Interviewer: The target is a DUF1450 domain-containing protein from Thermococcus: MEAKVCKFCAGERLDEVVNVLREAGYEVSVEGCIGLCAKYDCGRINVIAGEAEISASGMEELITHLKAMGVGR

The starting antibody Fv is: VH: QVQLVQSGAEVKKPGASVKVSCKASGYTFTNSFIHWVRQAPGQGLEWMGWILPRYDFTNYAQKVQGRVTMTADTSTSTAYMDLRSLRSDDTAVYYCARLPYGSEDHVWGQGTTVTVSS VL: DIVMTQTPLSLSVTPGQPASISCKSSQSLLDSYGYNLLYWYLQKPGQPPQLLIYEASNRASGVPDRFSGSGSGTDFTLKISRVEAEDVGIYYCMQMRSVPRTFGQGTKVEIK

Here is the predicted structure of the unmutated complex.
């Protein structure tokens, strides 16, 4: 299952986001633009995980989204 | 130097619970996944799950889901694996391990033998 | 789950002779960056596993150069160019391409 991470949106949190997604079993791609910042603020963590769009204010919200998708608990 | 030190051997009866501890040193405990892996006598290695301590974020293997709880105490840098409703086929050596993605820095605890017998 | 199949399950080797262990996965272990997420461990009697090879072909620090890993996708090989007495134990391959993490059945290597 693939995940795309917007590096500009993630900013200094990028490494932590990538690590969590990889350990959760995603094949992670770090990209400059994934088309989400027009829909969500660039100041958020913006990720496409599989077919799901995730926009999170921080790591806790990202993990909450992953849990809701059945990725960990 | 990175080190994982586990609690001592346990002998339990069917239906009981066991809680194995794994104390970490030499790295940033909160930001690193701790994996739990077990090995039945004469058998191969079986992954049981992981925890990311900072966010209390866990993932359990389906075979043990519902019977296992993995926790961490960040103030003591200690991870715990609690396995309930024990049965004889839970007899195994239980390992905690740090297995970072894309790195050679894999570290295993010494193992904790859990024997379940009537 | 990705099934990991090792062959042979047991290997008896004359000291100084080569040994070869195969590991096959039910799905490709190759990620989008071109890395094969395949790891080789040696478990010596009474010890936890110790890492030999990471990402299919990279020797871990402190591992002798007689150990080498190769392969890509679904087919992987661990070779020991000259088996020594300290190499006795059970060798496991492990994949980190997906969750759950899975191991091969193990290959017991002993000296003849």
């Amino acid at each position: 299952m693939e995940a795309k991470v917007c590096k500009f949106c993630a900013g200094e949190r990028l490494d932590e986001v990538v690590n969590v997604l990889r350990e959760a079993g995603y094949e992670v791609s770090v990209e400059g633009c994934i088309g989400l910042c027009a829909k969500y603020d660039c100041g958020r963590i913006n990720v496409i995980a599989g077919e799901a769009e995730i926009s999170a204010s921080g790591m806790e919200e990202l993990i909450t989204h992953l849990k809701a998708m059945g990725v960990g608990r | 130097q990175v080190q994982l030190v586990q609690s001592g051997a346990e002998v339990k009866k069917p239906g009981a619970s066991v809680k194995v501890s794994c104390k970490a040193s030499g790295y940033t405990f909160t930001n690193s996944f701790i994996h739990w892996v077990r090995q039945a006598p004469g058998q191969g290695l079986e992954w049981m799950g992981w925890i990311l301590p900072r966010y209390d974020f866990t993932n359990y293997a389906q075979k043990v889901q519902g019977r296992v709880t993995m926790t961490a105490d960040t103030s003591t840098s200690t991870a715990y694996m609690d396995l309930r409703s024990l049965r004889s086929d839970d007899t195994a050596v239980y390992y905690c391990a740090r297995l970072p993605y894309g790195s050679e820095d894999h570290v295993w605890g010494q193992g904790t033998t859990v024997t379940v017998s009537s | 789950d990705i099934v990991m199949t090792q062959t042979p399950l047991s290997l008896s080797v004359t000291p100084g002779q080569p040994a070869s262990i195969s590991c096959k996965s039910s799905q490709s272990l190759l990620d989008s960056y071109g890395y094969n997420l395949l790891y080789w461990y040696l478990q010596k009697p009474g010890q936890p596993p110790q890492l030999l090879i990471y990402e299919a072909s990279n020797r871990a620090s402190g591992v002798p150069d007689r150990f080498s890993g190769s392969g890509s996708g679904t087919d992987f090989t661990l070779k020991i160019s000259r088996v020594e007495a300290e190499d006795v134990g059970i060798y496991y391959c492990m994949q980190m391409r997906s969750v759950p993490r899975t191991f091969g059945q193990g290959t017991k290597v002993e000296i003849k």

Designer: All structures and binding outcomes here are computed predictions, not measurements.

Interviewer: Numbering sequentially along each chain, the first step is heavy R54K. Could it cost some grip?

Designer: No, the predicted grip tightens. In CDR-H2, heavy Arg54 only grazes the target's Glu16, whereas the shorter lysine forms a salt bridge with it, apparently placing the same charge better. This becomes the parent, the best design so far.

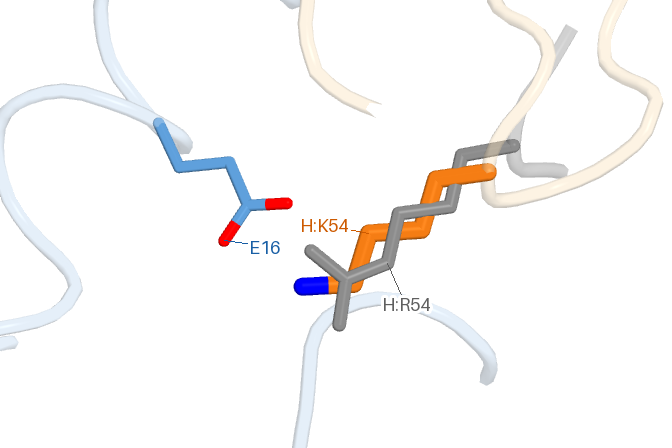
Heavy R54K beside target Glu16, with the old side chain gray, the new one orange and target residues blue. In every panel, a dashed line is a polar contact in that particular model; the text follows the consensus of the predictions, so the two can differ.

Interviewer: I need something at least as good as the parent. Does heavy F33H+K54N+L99H with light V99H clear that bar?

Designer: No, it is predicted to fall far short. In the parent, heavy Phe33 rests against target Val20 and Glu23, heavy Lys54 pairs with target Glu16, and heavy Leu99 and light Val99 skim the surface. The variant cannot be placed reliably. Making three hydrophobic side chains polar may hurt, but no single edit can be blamed.

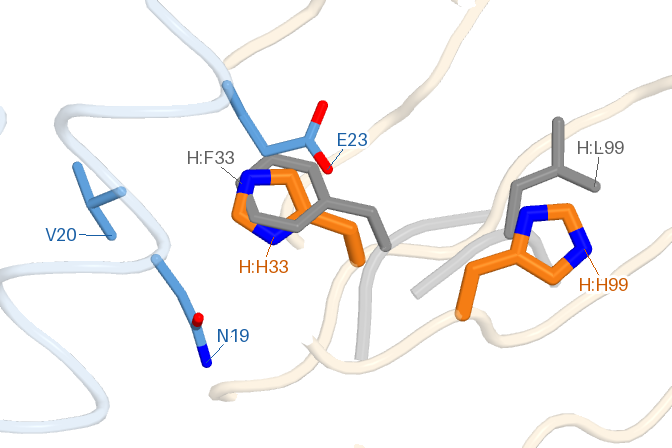
Heavy F33H+L99H near target Asn19, Val20 and Glu23.

Interviewer: After light S32N+Y33F+M96R+R97L, does binding go down?

Designer: No, predicted binding goes up, and all four edits carry forward. Light Arg96 makes a salt bridge to target Glu23, which methionine hardly reached. Light Asn32 adds a hydrogen bond to the backbone of target Glu27, and light Phe33 trades tyrosine's backbone hydrogen bonds for nonpolar contact with target Val18, Val28 and Val30. Light Leu97 still touches target Glu27, without arginine's salt bridge. Elsewhere, light Asp31 pairs with target Arg22, while heavy Lys54 loses its bridge. The credit belongs to the set.

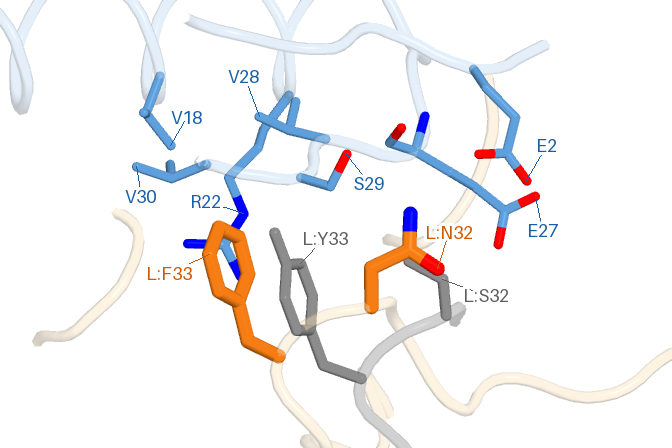
Light S32N+Y33F among target Val18, Glu27, Val28, Ser29 and Val30.

Interviewer: Is binding preserved, improved or reduced following heavy F33W+W50Y+L99K with light V99Y?

Designer: Greatly reduced, in the prediction. The parent's heavy Phe33 and Trp50 both lie against target Glu23, with the tryptophan also bonding to its backbone. No trustworthy arrangement emerges for the variant, so crowding by larger side chains or a poorly accommodated lysine are only guesses.

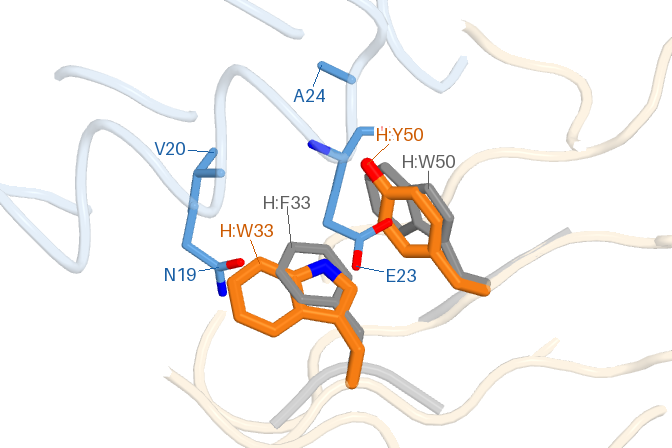
Heavy F33W+W50Y laid onto the parent's pose, with target Asn19, Val20, Glu23 and Ala24.

Interviewer: Imagine the parent with only light F33Y. How would its affinity compare?

Designer: Predicted affinity is roughly unchanged, so the parent stays. The phenylalanine's contact with three target valines gives way to a hydrogen bond with the backbone of target Val28 and contact with Ser29. Heavy Lys54 regains its salt bridge as light Asp31 loses its own. These exchanges seem to balance.

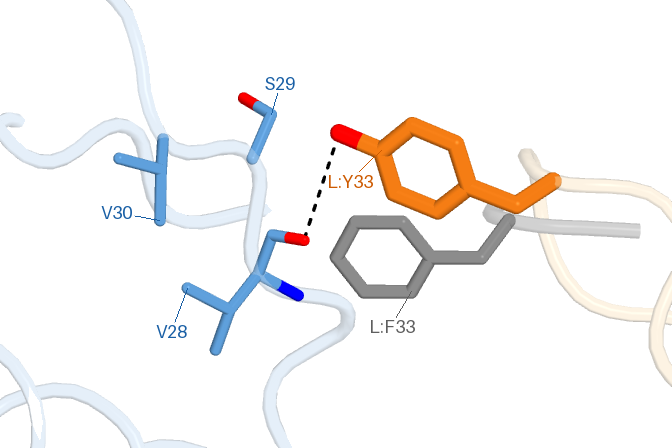
Light F33Y, with the old binder laid onto the new pose, beside target Val28, Ser29 and Val30.

Interviewer: Could heavy N59S with light L97H weaken the grip?

Designer: Yes, the modelled grip loosens. Heavy position 59 touches target Gly72 either way, and light His97 hydrogen-bonds to target Glu27 where leucine simply packed. However, heavy Phe57 leaves target Leu66, and light Asp31 loses its bridge to target Arg22. Those losses may outweigh the new bond.

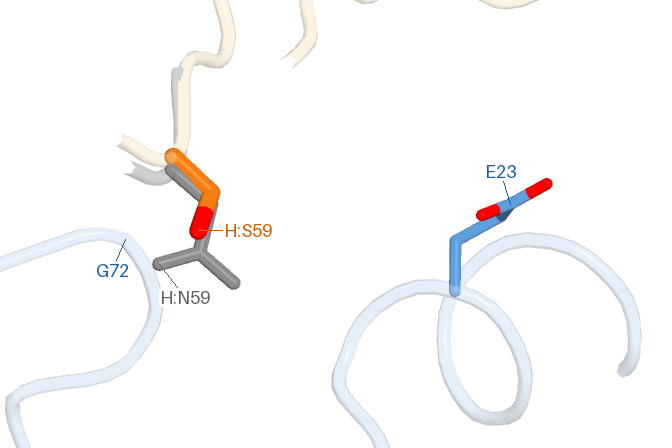
Heavy N59S near target Glu23 and Gly72.

Interviewer: Does heavy T30S+E104D with light N32S+Y35I at least equal the parent?

Designer: Yes, it is predicted to match the parent, which stays. Of these positions, only light 32 has steady target contact, and serine gives up asparagine's hydrogen bond to the backbone of target Glu27. That bond appears dispensable here. The target Leu66 and Arg22 contacts lost in the previous step go again, so they alone cannot explain that decline.

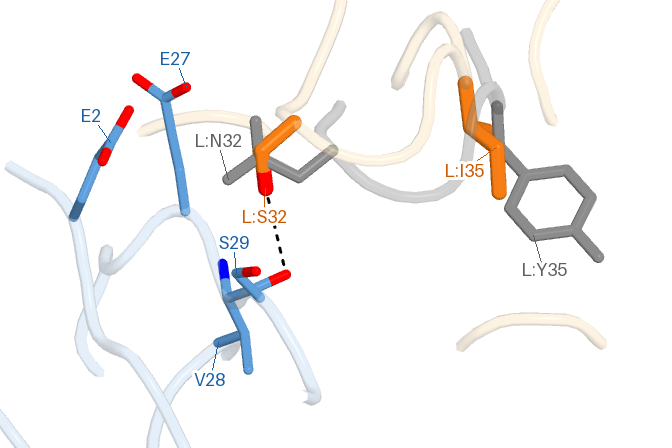
Light N32S+Y35I with target Glu2, Glu27, Val28 and Ser29.

Interviewer: Does binding drop after light N32S+R96Q?

Designer: Yes, predicted binding drops sharply. Light Ser32 bonds to the target backbone at Val28 instead of Glu27, and neutral light Gln96 scarcely meets target Glu23, where arginine made a salt bridge. Since light N32S was tolerated among other edits, the missing charge is the likelier cause.

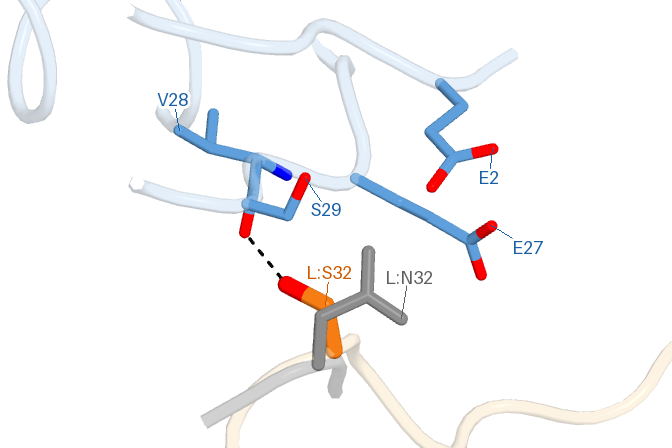
Light N32S beside target Glu2, Glu27, Val28 and Ser29.

Interviewer: Does heavy T30S+K54R with light N32S+V99L preserve, improve or reduce binding?

Designer: It reduces computed binding. Neither heavy position holds the target steadily, before or after. Light Ser32 loses the backbone bond to target Glu27, and light Leu99 sits against target Ala24 where valine met Gly25. The longer side chain may fit less well, but the contacts give no clear cause.

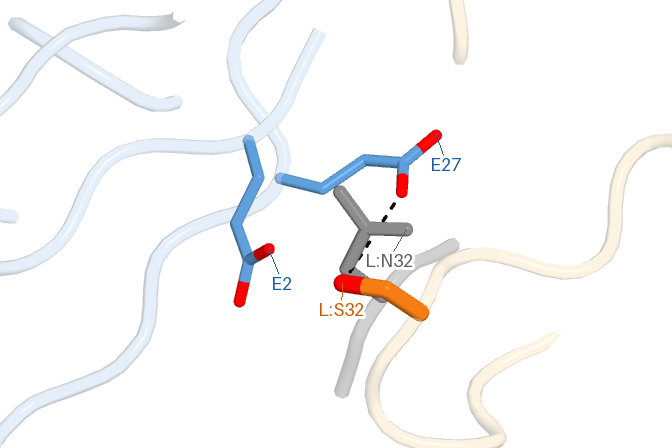
Light N32S, with the old binder laid onto the new pose, near target Glu2 and Glu27.

Interviewer: Suppose the only differences are heavy Y55K and light R101Q. How does affinity compare?

Designer: Expected affinity is far lower. The parent's heavy Tyr55 hydrogen-bonds to target Glu16 and lies against Met59, Glu60 and Ile63, while light Arg101 bridges to target Glu23 and bonds to nearby backbone. The variant has no dependable pose. Lysine is probably a poor substitute for that ring, though this step cannot separate the edits.

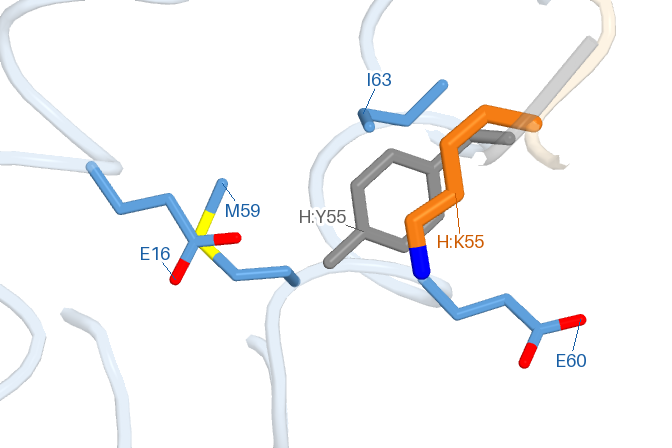
Heavy Y55K among target Glu16, Met59, Glu60 and Ile63.

Interviewer: Could heavy T30A+N31S cost the binder some of its hold?

Designer: No, the predicted hold tightens, making this the parent. Neither CDR-H1 position has steady target contact in either version. Elsewhere, light Asn32 gains a hydrogen bond to target Glu2 and leaves Ser29. The contacts do not really explain the gain.

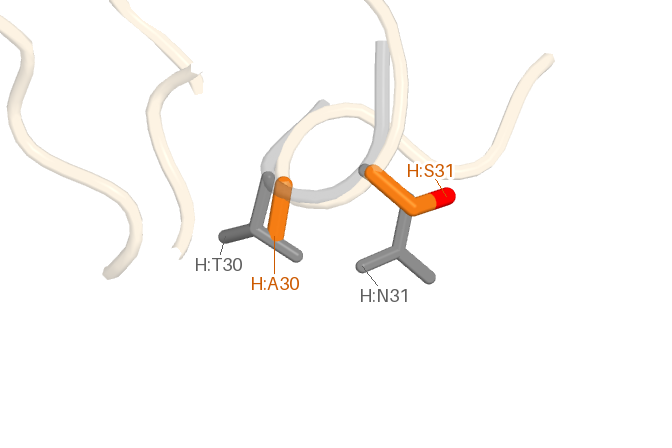
Heavy T30A+N31S, with no target residue close enough to be drawn.

Interviewer: Does heavy F33Y meet the standard this parent sets?

Designer: No, the prediction puts it far below. Heavy Phe33 presses against target Val20 and Glu23, and adding just a hydroxyl leaves no reliable bound arrangement. I infer a snug site with no room or bonding partner for that group.

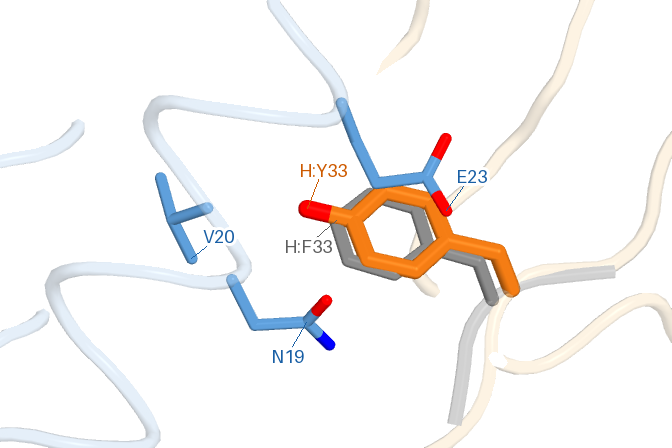
Heavy F33Y beside target Asn19, Val20 and Glu23.

Interviewer: With light Y35I+R101N, does binding fall?

Designer: No, modelled binding rises, and both edits join the parent. Light Asn101 gives up arginine's salt bridge to target Glu23 and its backbone bonds to Arg22 and Glu23. Light position 35 has no steady contact either way, and light Val99 picks up target Gly25. The contacts leave the gain unexplained, though light Arg96 may already supply enough positive charge there.

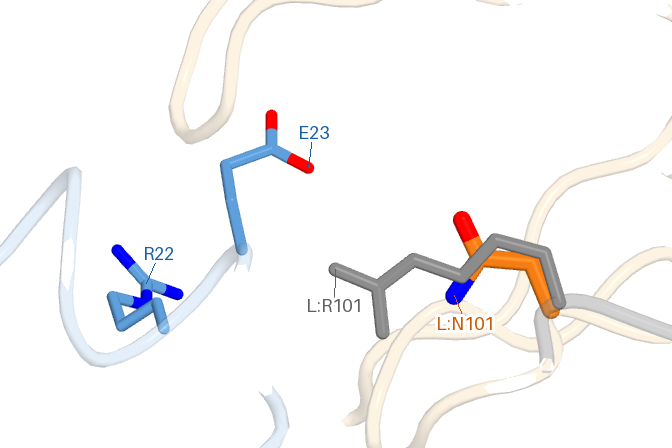
Light R101N near target Arg22 and Glu23.

Interviewer: Is binding preserved, improved or reduced by heavy A30S with light N32S+R96M+N101R?

Designer: It is predicted to be greatly reduced. Heavy position 30 remains out of steady contact, and light Ser32 swaps bonds to target Glu2 and Glu27 for one to the Val28 backbone. Light Met96 loses the bridge to target Glu23 while light Arg101 restores its own. Together with the R96Q step, this suggests that the position supplying the charge matters, although neither step isolates it.

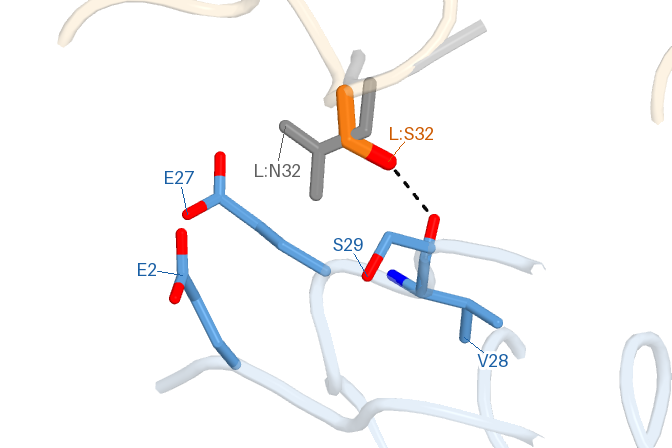
Light N32S with target Glu2, Glu27, Val28 and Ser29.

Interviewer: Picture the parent with heavy D56E+F57W. Where would its affinity stand?

Designer: About level in the prediction, so the edits are not kept. Heavy position 56 only brushes the target either way. Heavy Trp57 keeps phenylalanine's contacts with target Ile63, Leu66 and Lys67, loses Gly72, adds Val20, Ala24 and Val71, and bonds to the Val71 backbone. Heavy Tyr55 loses its hydrogen bond to target Glu16, perhaps offsetting the broader contact.

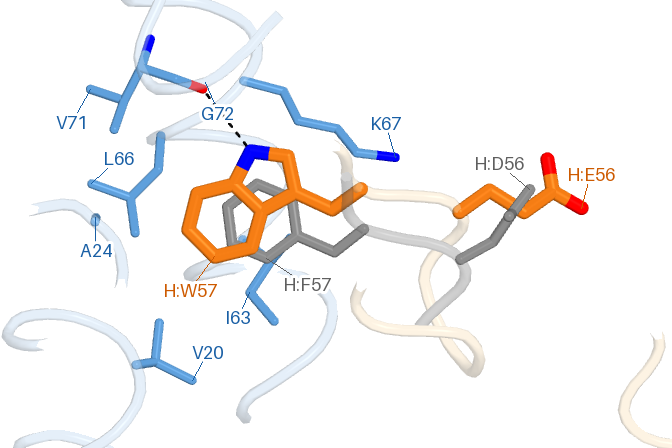
Heavy D56E+F57W among target Val20, Ala24, Ile63, Leu66, Lys67 and Val71.

Interviewer: Which design is best overall?

Designer: The one carrying heavy T30A+N31S+R54K and light S32N+Y33F+Y35I+M96R+R97L+R101N. It is predicted to bind far better than the start, with a confidently modelled interface: VH: QVQLVQSGAEVKKPGASVKVSCKASGYTFASSFIHWVRQAPGQGLEWMGWILPKYDFTNYAQKVQGRVTMTADTSTSTAYMDLRSLRSDDTAVYYCARLPYGSEDHVWGQGTTVTVSS VL: DIVMTQTPLSLSVTPGQPASISCKSSQSLLDNFGINLLYWYLQKPGQPPQLLIYEASNRASGVPDRFSGSGSGTDFTLKISRVEAEDVGIYYCMQRLSVPNTFGQGTKVEIK

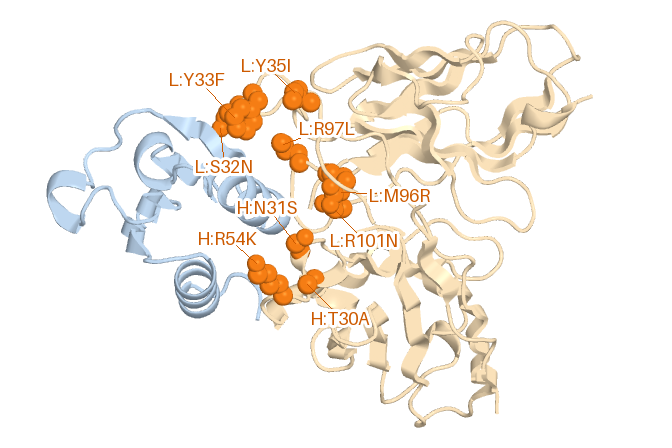
The final complex, with the target pale blue, the binder pale orange and side chains that differ from the start as orange spheres.

Interviewer: What does this target want from a binder?

Designer: The predictions favor surrounding the target's helical Glu23 with the rings of heavy Phe33, Trp50 and Tyr101, a hydrogen bond from heavy His35 and a positive charge from light Arg96. They also favor aromatics at heavy 55 and 57, against the target helix around Ile63, with phenylalanine or tryptophan serving at 57. Along the target strand from Glu27 to Val30, light 33 accepts phenylalanine or tyrosine, beside light Asn32 and Leu97, while light Asp31 pairs with target Arg22. Small residues at heavy 30 and 31 are favored as a pair, as are light Ile35 and Asn101.

The clearest thing to avoid is tyrosine at heavy 33. Every variant replacing heavy Phe33, Trp50 or Tyr55, or light Arg96, is predicted to bind far worse, though most carry other edits too. Extra contacts alone are a poor guide: a larger ring can bring no predicted gain, and a design can improve while giving up a salt bridge.